The target is the GAE domain of the probable ADP-ribosylation factor-binding protein C1F3.05 from Schizosaccharomyces pombe.

Target sequence (residues cited without a prefix): TNSSLTSILQSDSLMISTQLTSVQKSSGFASYSVQFSNCSLTWPVSEVVFQVAVVKSLKLQLLPHTGDAIIAPGKQNAAHEIMNITNIPADASDLRIRWRVQWIIGTDHRVEQGESHLPL

Starting antibody Fv (heavy chain H: and light chain L:, each numbered sequentially): VH: QVQLVQSGAEVKKPGASVKVSCKAFGYTFTSHRIHWVRQAPGQGLEWVGWILPKYGLTNYAQKFQGRVTMTRDTSISTAYMELSRLRSDDTAVYYCARREFSSTLGSESWYWGQGTMVTVSS VL: DIQMTQSPSSVSASVGDRVTIACRASQSIIFFLNWYQQRPGKAPQLLIYAATNLQSGVPSRFSGSGSGTDFTLTINSLQPEDFATYYCQQLKRDPLTFGGGTKLEIK

In silico complex, binder last:
């Protein structure tokens, strides 16, 4: 089996994790599953917008959101995005990403941003 | 393609109620909020509120609390805005609008209905 | 509630001019600001989302800048079709308030 989850965001509503699902070091390619959950037991999470950037030497493609457009209260692993990264140096051991995410919980508009190191 | 089609113009007397409909086409109606925005003649845009059709959840601007009710009928993909105890200064074009986000690159789109003129006069 | 103050309320300009329109929020809205163009008798049309991002199909003479509380829409080299009313809207927190509008008129 491949790999532990890497926590990107833990909040009182939206939670985001990633998991390495494929790596091809000879072609400098890695693919990650980005997983979205709602840990609020009361309010749905909606209008999730997840943005990711990498250093200019890397190339990133974030595929369209799949699964739930509105994540029910308490529902885990309800929505997904696939993140493909190319041009990875052969000696890389992790990948640094910068991210920003916005979402709505009830009537509150939330935004978070940060940096994460994804295992390779 | 996404399209919002609203009900026709209404003429009402002060104290009456009006219910404007907004029928959605080209997307999964329950997946997206419907916003309502009004514009009095010669005036700016004013946000009234939204409904989240999947759950029937709403939020209204405080100015309209107690007079506006937003509902939907998911079987016909239609949102409604009802405004009660009408006053002459409720005369406006009422728009429904749908916000869409693409998670790819974080782009945003807005789709507007054609507007419904509501005239309140004695 | 977050108040949006838009200035000027009107501006008179000629084809080819550069015009700037300002929008100020009463508290930080980070980048949650949209700009709309509205022609008479029509629904508003999105020009700029998230303060700086040009909507697909919008000419490159339009640009947005700013973050936090102070935002600017710039129109370079005005064209005849640009004479319309422009609105900002904050999307940080309900109610999703609009600025008062800026009417751009031909000189």
């Amino acid at each position: 089996t491949n790999s532990s989850l890497t926590s990107i965001l833990q909040s009182d509503s939206l939670m985001i994790s990633t998991q390495l699902t494929s790596v091809q070091k000879s072609s400098g390619f890695a693919s990650y599953s980005v997983q979205f959950s709602n840990c609020s037991l009361t309010w749905p999470v909606s209008e999730v917008v997840f943005q990711v950037a990498v250093v200019k030497s890397l190339k990133l493609q974030l595929l369209p959101h799949t699964g739930d457009a509105i994540i029910a209260p308490g529902k885990q692993n309800a929505a997904h995005e696939i993140m493909n990264i190319t041009n990875i140096p052969a000696d890389a051991s992790d990948l640094r990403i910068r991210w920003r995410v916005q979402w709505i919980i009830g009537t509150d508009h939330r935004v978070e941003q940060g940096e994460s190191h994804l295992p390779l | 393609q996404v399209q919002l089609v609203q009900s026709g113009a209404e003429v009402k007397k002060p104290g009456a109620s009006v219910k404007v409909s907004c029928k959605a086409f080209g997307y999964t109606f329950t997946s997206h909020r419907i916003h309502w925005v009004r514009q009095a003649p010669g005036q700016g845009l004013e946000w009234v509120g939204w409904i989240l059709p999947k759950y029937g959840l709403t939020n209204y601007a405080q100015k309209f609390q107690g007079r506006v009710t937003m509902t939907r009928d998911t079987s016909i993909s239609t949102a409604y805005m009802e405004l009660s105890r009408l006053r002459s200064d409720d005369t406006a074009v009422y728009y429904c609008a749908r916000r869409e986000f693409s998670s790819t690159l974080g782009s945003e789109s807005w789709y507007w209905g054609q507007g419904t003129m509501v005239t309140v006069s004695s | 509630d977050i108040q949006m103050t838009q200035s000027p309320s009107s501006v008179s300009a000629s084809v080819g001019d550069r015009v700037t329109i300002a929008c100020r929020a009463s508290q930080s809205i980070i980048f949650f600001l949209n700009w709309y163009q509205q022609r008479p008798g029509k629904a508003p049309q999105l020009l700029i989302y998230a303060a700086t991002n040009l909507q697909s199909g919008v000419p490159s003479r339009f640009s947005g800048s700013g973050s936090g509380t102070d935002f600017t829409l710039t129109i370079n080299s005005l064209q005849p079709e640009d004479f319309a009313t422009y609105y900002c809207q904050q999307l940080k927190r309900d109610p999703l308030t609009f600025g008062g509008g800026t009417k751009l008129e031909i000189k």

All structures and outcomes here are computed predictions, not measurements, and real binding may differ.

## Step 1: H:Leu57 and H:Asn59

Changing H:leucine 57 to isoleucine and H:asparagine 59 to tyrosine, both in CDR-H2, gives a variant that probably underperforms the starting design in silico. H:Ile57 rests against Pro44 as the leucine does, while H:Tyr59 packs against Thr107, which the asparagine only grazes. The backbone of H:Leu105 also gains a hydrogen bond to Gln51. These added contacts do not explain the likely loss. The starting design remains the parent, the best design so far and the basis for the next edit.

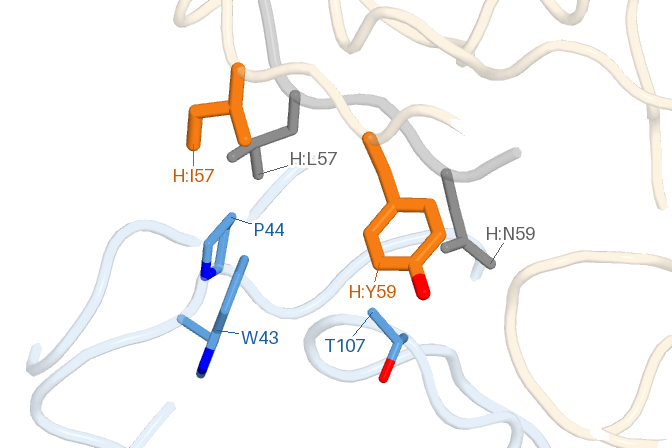
H:leucine 57 to isoleucine and H:asparagine 59 to tyrosine, with old side chains in gray, new ones in orange and target residues Trp43, Pro44 and Thr107 in blue. Dashes in these pictures mark polar contacts in a single prediction; some don't hold up in repeat predictions, and the text doesn't count them.

## Step 2: L:Asp94

Editing L:aspartate 94 to threonine in CDR-L3 leaves computed binding about the same. A hydrogen bond between backbones replaces the packing against Thr107. Meanwhile, H:Arg33 loses its hydrogen bond to the Gly106 backbone and H:Phe101 its contact with Glu47, so the changes may offset one another. The edit is not kept.

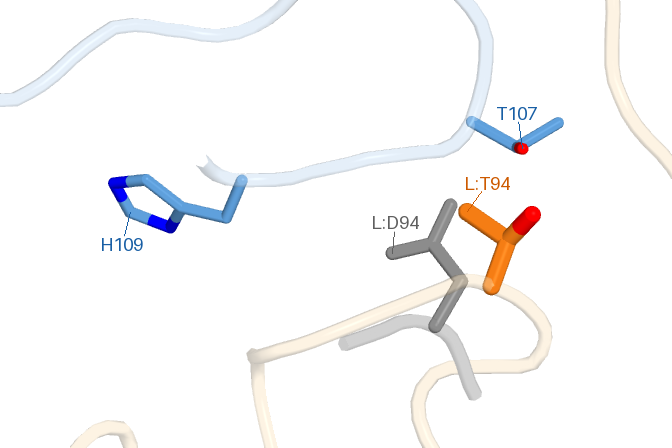
L:aspartate 94 to threonine, beside target Thr107 and His109.

## Step 3: H:Phe101 and H:Thr104

Two CDR-H3 edits, H:phenylalanine 101 to leucine and H:threonine 104 to alanine, bring no clear predicted gain or loss. Leucine covers Glu47 and Val49 as the ring does, and position 104 stays at the fringe of the interface. H:Ser103 gains hydrogen bonds to the Val48 and Phe50 backbones, but H:Arg33 loses its bond to Gly106, and H:Lys54 and H:Tyr55 leave Ile70. The parent is unchanged.

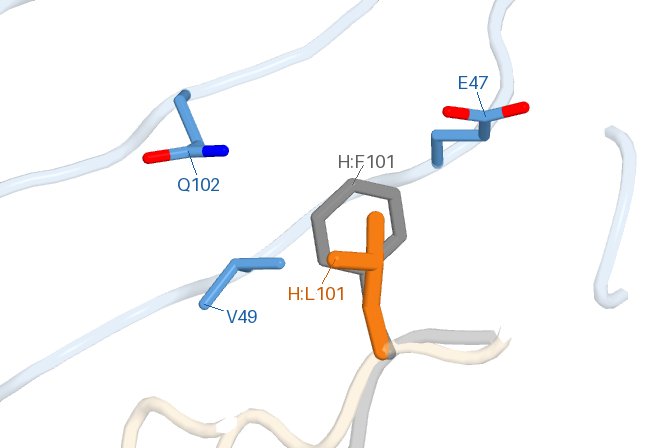
H:phenylalanine 101 to leucine, with target Glu47, Val49 and Gln102.

## Step 4: L:Lys92

Changing L:lysine 92 to arginine in CDR-L3 produces a large predicted gain. Both residues form a hydrogen bond to the His109 backbone. Elsewhere, H:Leu57 shifts from Pro44 to Gly106, and L:Phe31 loses contact with Val111. Arginine keeps the positive charge and spreads it over a flat group with more hydrogen-bond donors, but the contacts do not account for so large an effect. This variant becomes the parent.

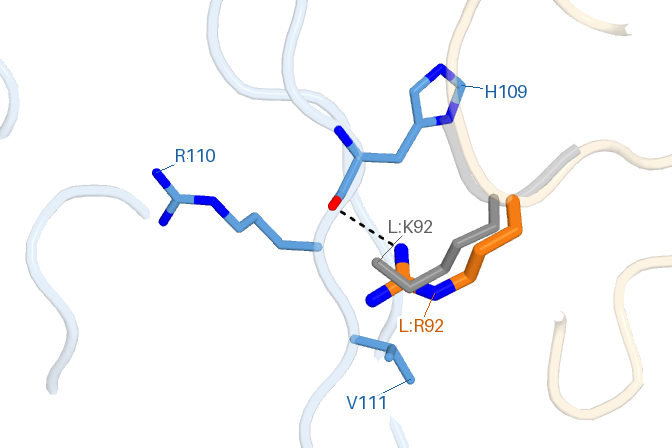
L:lysine 92 to arginine, near target His109, Arg110 and Val111.

## Step 5: H:Ser103 and L:Arg93

With the edits H:serine 103 to tyrosine and L:arginine 93 to serine, computed binding goes down sharply. In the parent, the CDR-H3 serine lightly touches Phe50, His65 and Glu81, and the CDR-L3 arginine brushes His109. The variant cannot be placed reliably on the target. A bulky tyrosine may not fit where the serine sits, but removing the arginine could also be responsible. Both edits are discarded.

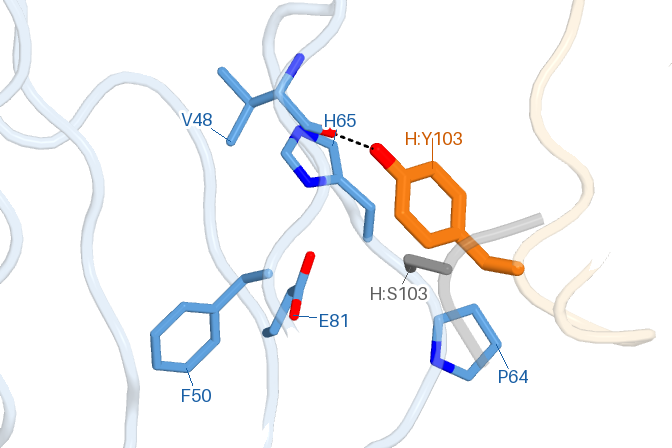
H:serine 103 to tyrosine, with target Val48, Phe50, Pro64, His65 and Glu81.

## Step 6: H:Tyr55 and L:Phe31

A variant combining H:tyrosine 55 to serine in CDR-H2 with L:phenylalanine 31 to tyrosine in CDR-L1 is expected to be a weaker binder. The small serine gives up the packing against Pro44 and Ile70 and finds no lasting partner. L:Tyr31 leaves Arg100 to pack against and hydrogen-bond with Glu115, and the antibody as a whole sits differently. Neither edit can be blamed alone, and neither is kept.

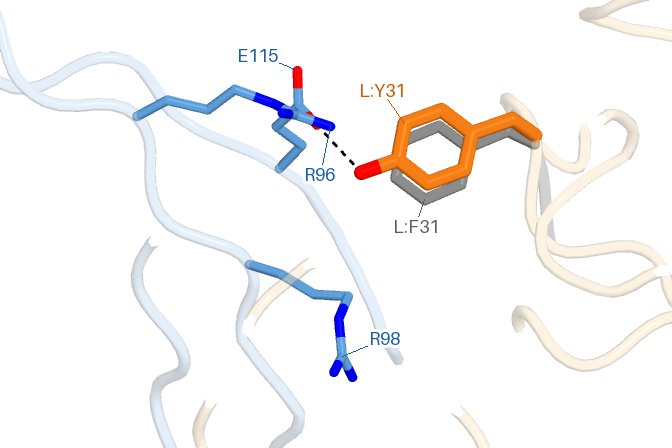
L:phenylalanine 31 to tyrosine, with the old binder overlaid on the new pose near target Arg96, Arg98 and Glu115.

## Step 7: L:Phe32

The CDR-L1 edit L:phenylalanine 32 to glutamine causes a large predicted loss. The ring lies against Gln102 and Val111, whereas glutamine retains only Val111 and adds a hydrogen bond to the His109 backbone. Heavy-chain contacts also rearrange, with H:Trp50 leaving Thr107 and H:Tyr55 leaving Ile70. A new polar bond appears to be a poor substitute for nonpolar cover over these target strands. The parent keeps its phenylalanine.

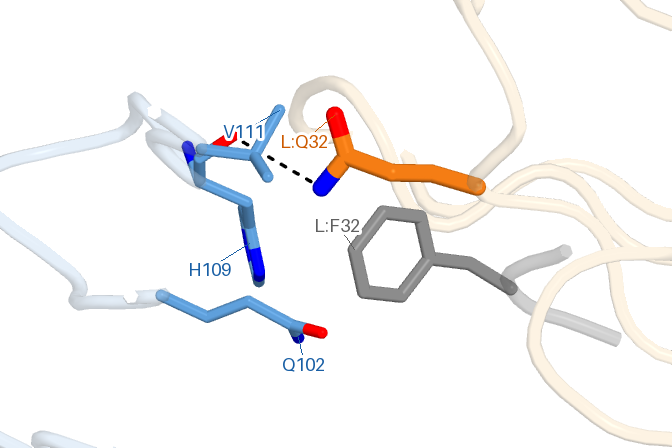
L:phenylalanine 32 to glutamine, beside target Gln102, His109 and Val111.

## Step 8: L:Phe32

Changing L:phenylalanine 32 to leucine gives a variant that roughly matches the parent in silico. Leucine only skims Gln102 and Val111, but L:Ile30 now packs against Val111 and L:Phe31 against Gln102. These neighbours may compensate for the smaller side chain by keeping the patch under hydrophobic cover. The edit is not carried forward.

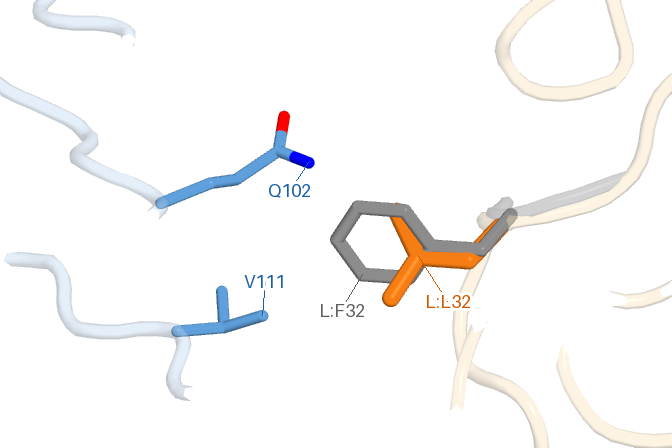
L:phenylalanine 32 to leucine, with target Gln102 and Val111.

## Step 9: L:Phe31

After the edit L:phenylalanine 31 to glycine, the design is expected to be a much weaker binder. The ring's packing against Arg100 disappears, and glycine makes no stable contact in its place. H:Tyr55 also loses Ile70, and H:Leu57 loses Gly106. An aromatic face is a good partner for arginine, so its removal plausibly matters, and glycine may loosen CDR-L1 as well. The parent stands.

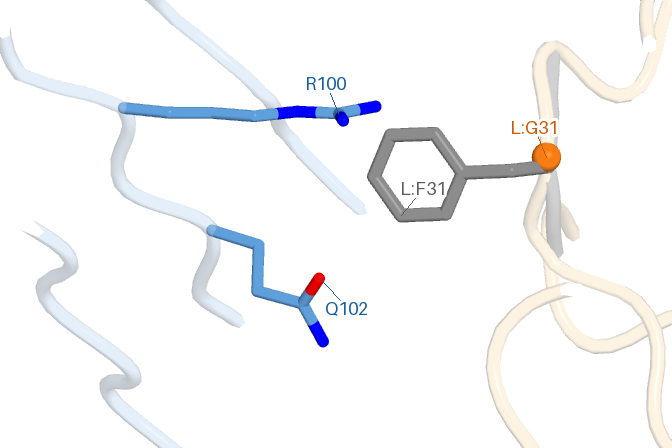
L:phenylalanine 31 to glycine, near target Arg100 and Gln102.

## Step 10: H:Tyr55

Editing H:tyrosine 55 to phenylalanine sends computed binding far down. The ring still meets Pro44 and Ile70 and even reaches Ala72. Other contacts are reshuffled: some appear, while H:Arg33, H:Trp50 and H:Leu57 lose their packing against Ile104, Thr107 and Gly106, respectively. The tyrosine hydroxyl has no evident bonding partner on the target, so its role may be indirect, perhaps in positioning the loop. Tyrosine is retained.

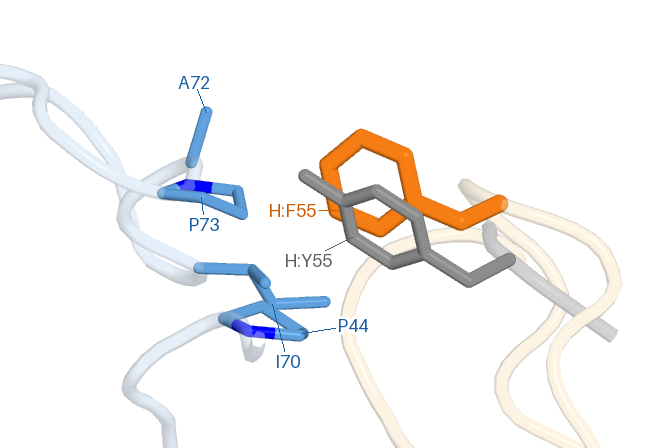
H:tyrosine 55 to phenylalanine, with target Pro44, Ile70, Ala72 and Pro73.

## Step 11: H:Phe101 and H:Thr104

The pair H:phenylalanine 101 to leucine and H:threonine 104 to alanine, now made alongside L:Arg92, outperforms the parent in silico. H:Leu101 preserves the packing against Glu47 and Val49. Position 104 gives up its contact with Leu63 and only brushes Leu62. Nothing in these contacts explains the gain. The same pair is neutral in step 3, which suggests that its value depends on the rest of the interface. Both edits enter the parent.

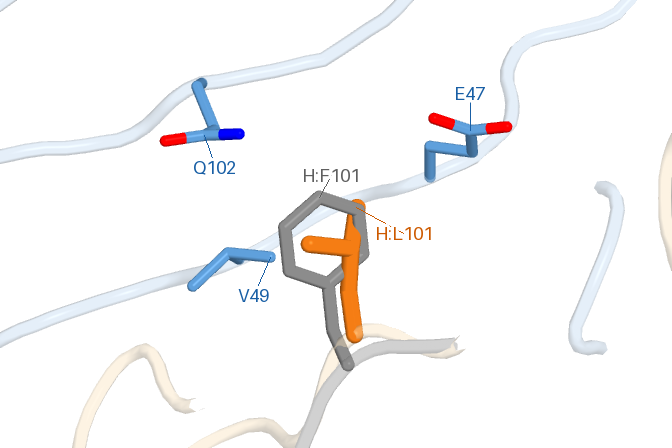
H:phenylalanine 101 to leucine, beside target Glu47, Val49 and Gln102.

## Step 12: H:Gly106 and L:Phe32

Combining H:glycine 106 to arginine with L:phenylalanine 32 to leucine leaves computed binding essentially level. The CDR-H3 glycine hardly reaches Gln51, whereas arginine donates a hydrogen bond to the Val52 backbone. L:Leu32 again draws back from Gln102 and Val111 while its neighbours fill in. The edits may each be neutral or may cancel, and neither is adopted.

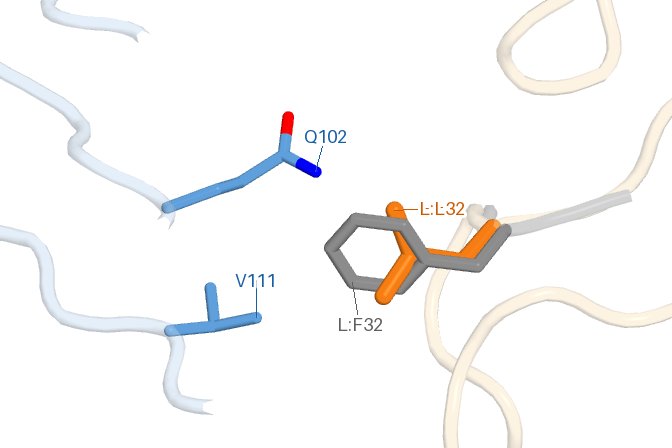
L:phenylalanine 32 to leucine, near target Gln102 and Val111.

## Step 13: L:Phe32

With L:phenylalanine 32 changed to serine, the variant underperforms in silico by a wide margin. Serine forms a hydrogen bond to Gln102 but lacks the ring's packing against Gln102 and Val111, although L:Ile30 moves onto the latter. As with glutamine, a polar side chain gains a bond and still fares poorly, which supports a need for hydrophobic bulk here. The edit is dropped.

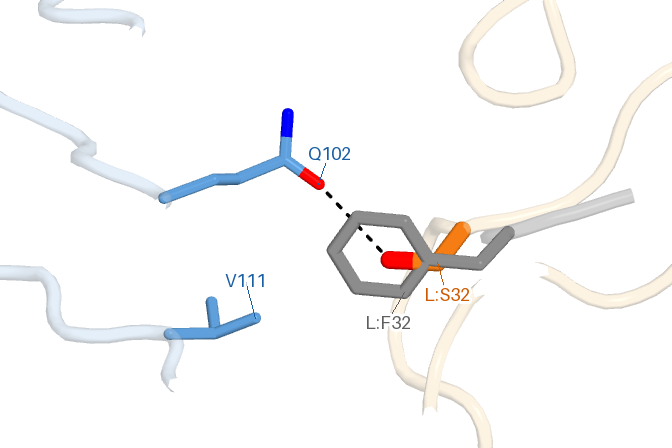
L:phenylalanine 32 to serine, with target Gln102 and Val111.

## Step 14: H:Lys54

Changing H:lysine 54 to leucine in CDR-H2 results in a predicted loss. Either side chain packs against Ile70, so the hydrocarbon part of lysine may already supply what that contact needs. H:Tyr55 gains Pro73, while L:Arg92 loses its hydrogen bond to the His109 backbone. That distant change or the missing charge could contribute, but the local packing offers no explanation. Lysine stays.

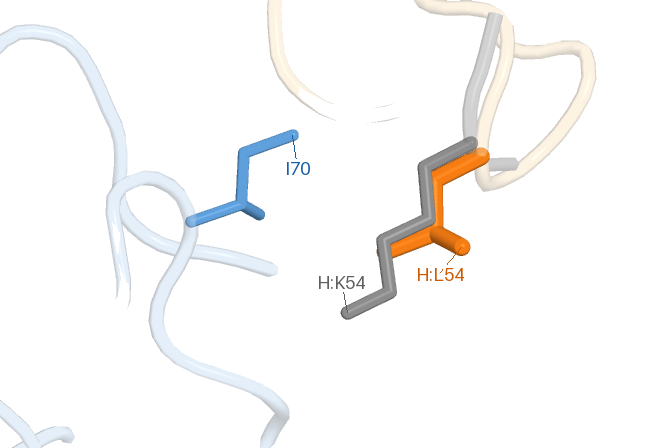
H:lysine 54 to leucine, beside target Ile70.

## Step 15: H:Leu57

Made alone, the edit H:leucine 57 to isoleucine has little effect on computed binding. The side chain moves from Gly106 to Trp43 and Pro44, and H:Tyr55 picks up Pro73. Position 57 seems able to lean on either target loop to similar effect. The parent keeps leucine.

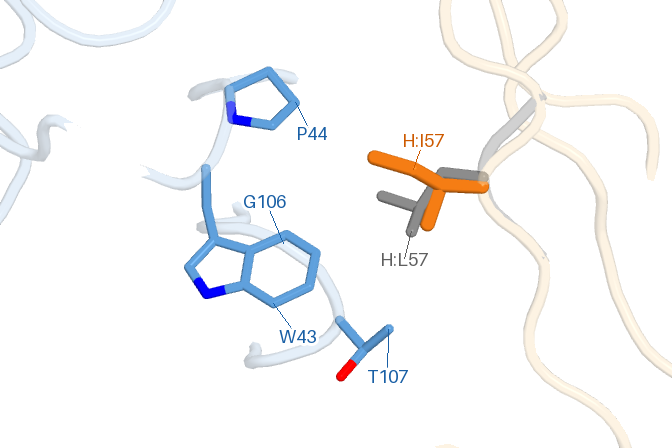
H:leucine 57 to isoleucine, with target Trp43, Pro44, Gly106 and Thr107.

## Step 16: H:Ala104

Reverting H:alanine 104 to threonine yields a slight predicted gain. Alanine only grazes Leu62, whereas threonine packs against Leu62 and Glu81, and the backbone of H:Ser103 now hydrogen-bonds with that of Phe50. A small adjustment in how CDR-H3 meets the target strand may be responsible. This variant becomes the parent. It differs from the step 4 design only by H:Leu101, which points to leucine as the useful edit in step 11.

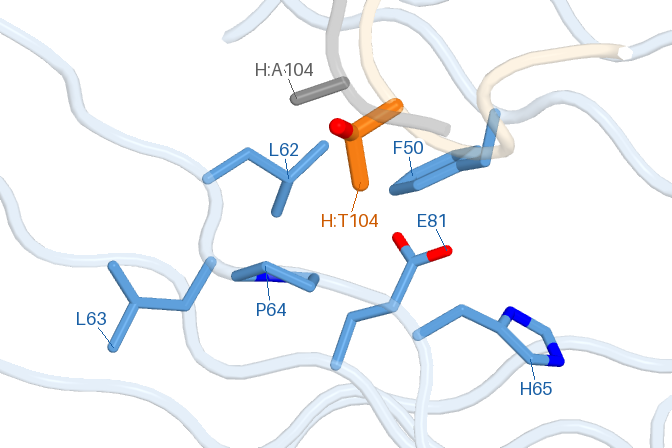
H:alanine 104 to threonine, among target Phe50, Leu62, Leu63, Pro64, His65 and Glu81.

## Step 17: H:Arg33 and L:Arg92

A variant with the edits H:arginine 33 to histidine and L:arginine 92 to leucine is expected to bind about as well as the parent. In CDR-H1, H:Arg33 forms a salt bridge with Glu47, hydrogen-bonds to Ser46 and the Gly106 backbone, and lies against Ile104. Histidine engages only Glu47, through packing and a hydrogen bond. L:Leu92 loses the bond to His109, while H:Leu57 gains Pro44 and Thr107. The contacts do not explain why losing both arginines costs so little. The parent is unchanged.

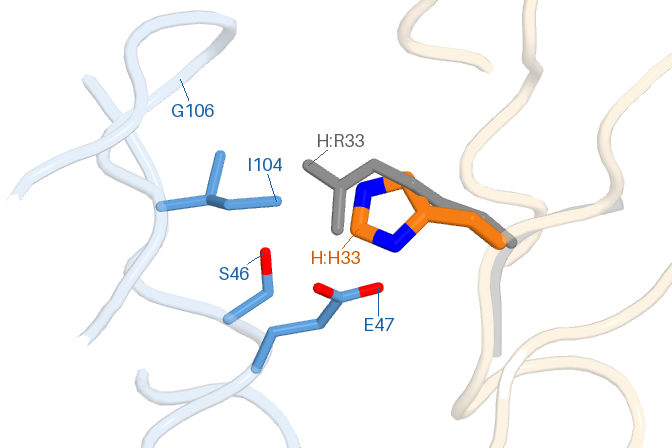
H:arginine 33 to histidine, with target Ser46, Glu47, Ile104 and Gly106.

## Step 18: H:Thr104

Editing H:threonine 104 to glycine makes no appreciable difference in silico. Packing against Leu62 and Glu81 gives way to faint contacts with these residues, Phe50 and Leu63. H:Ser103 still bonds to the Phe50 backbone, though no longer through its own backbone, and H:Leu105 gains Pro64. The loop appears to adapt, so the threonine side chain is probably dispensable. The edit is not kept.

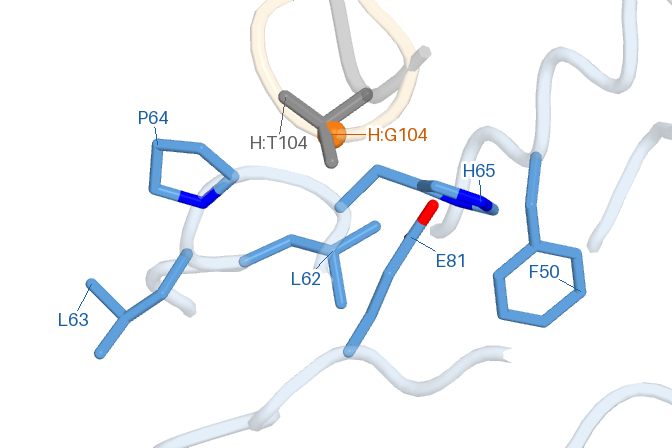
H:threonine 104 to glycine, among target Phe50, Leu62, Leu63, Pro64, His65 and Glu81.

## Step 19: L:Phe32

On the current parent, changing L:phenylalanine 32 to leucine probably brings computed binding down. Contact with Gln102 and Val111 again thins, and L:Ile30 and L:Phe31 again move in. This time H:Ser103 also loses its backbone hydrogen bond with Phe50 and its packing against His65, which may distinguish this result from the earlier neutral ones. Phenylalanine is retained.

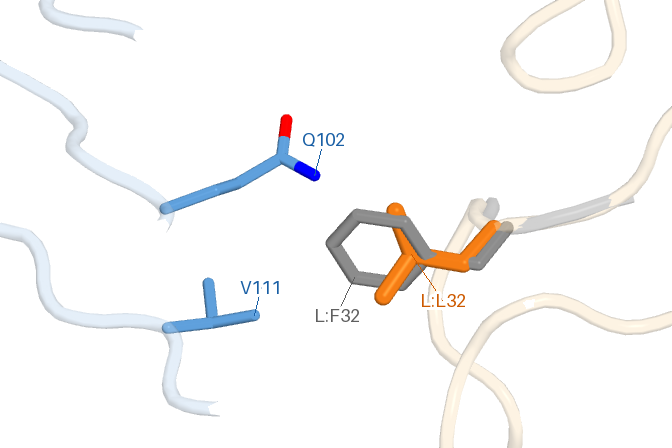
L:phenylalanine 32 to leucine, beside target Gln102 and Val111.

## Final design and target preferences

The best design in the series is that of step 16: VH: QVQLVQSGAEVKKPGASVKVSCKAFGYTFTSHRIHWVRQAPGQGLEWVGWILPKYGLTNYAQKFQGRVTMTRDTSISTAYMELSRLRSDDTAVYYCARRELSSTLGSESWYWGQGTMVTVSS VL: DIQMTQSPSSVSASVGDRVTIACRASQSIIFFLNWYQQRPGKAPQLLIYAATNLQSGVPSRFSGSGSGTDFTLTINSLQPEDFATYYCQQLRRDPLTFGGGTKLEIK

It differs from the start by two edits, L:lysine 92 to arginine and H:phenylalanine 101 to leucine. It is expected to be a much stronger binder, and its interface is predicted with confidence.

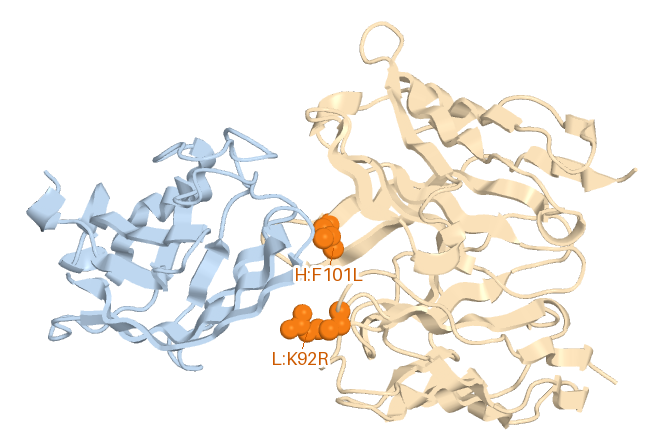
The whole final complex, with the target in pale blue, the binder in pale orange and the side chains that differ from the start as orange spheres.

On the light chain, the predictions favor hydrophobic cover over the target strands, with L:Phe31 against Arg100 and L:Phe32 against Gln102 and Val111. Leucine at L:32 is at best neutral. Beside His109, arginine is strongly preferred to lysine at L:92, although leucine is tolerated there when paired with H:His33.

On the heavy chain, they favor tyrosine at H:55 against Pro44, Ile70 and Pro73, lysine over leucine at H:54 beside Ile70, and, with L:Arg92 present, leucine at H:101 against Glu47 and Val49. H:Arg33 and H:Arg99 form salt bridges with Glu47, while H:Trp50 and H:Asn59 rest against Thr107. CDR-H3 uses its backbone at H:Ser103 and H:Leu105 to bond with Phe50 and Gln51. There is some latitude at H:57, which accepts leucine or isoleucine, and at H:104, where the small residues tried differ little.

The predictions argue against polar side chains at L:32, glycine at L:31, removal of the H:Tyr55 hydroxyl and, less certainly, bulk at H:103. An extra hydrogen bond is not enough to raise computed binding when it comes at the expense of nonpolar packing over Gln102 and Val111.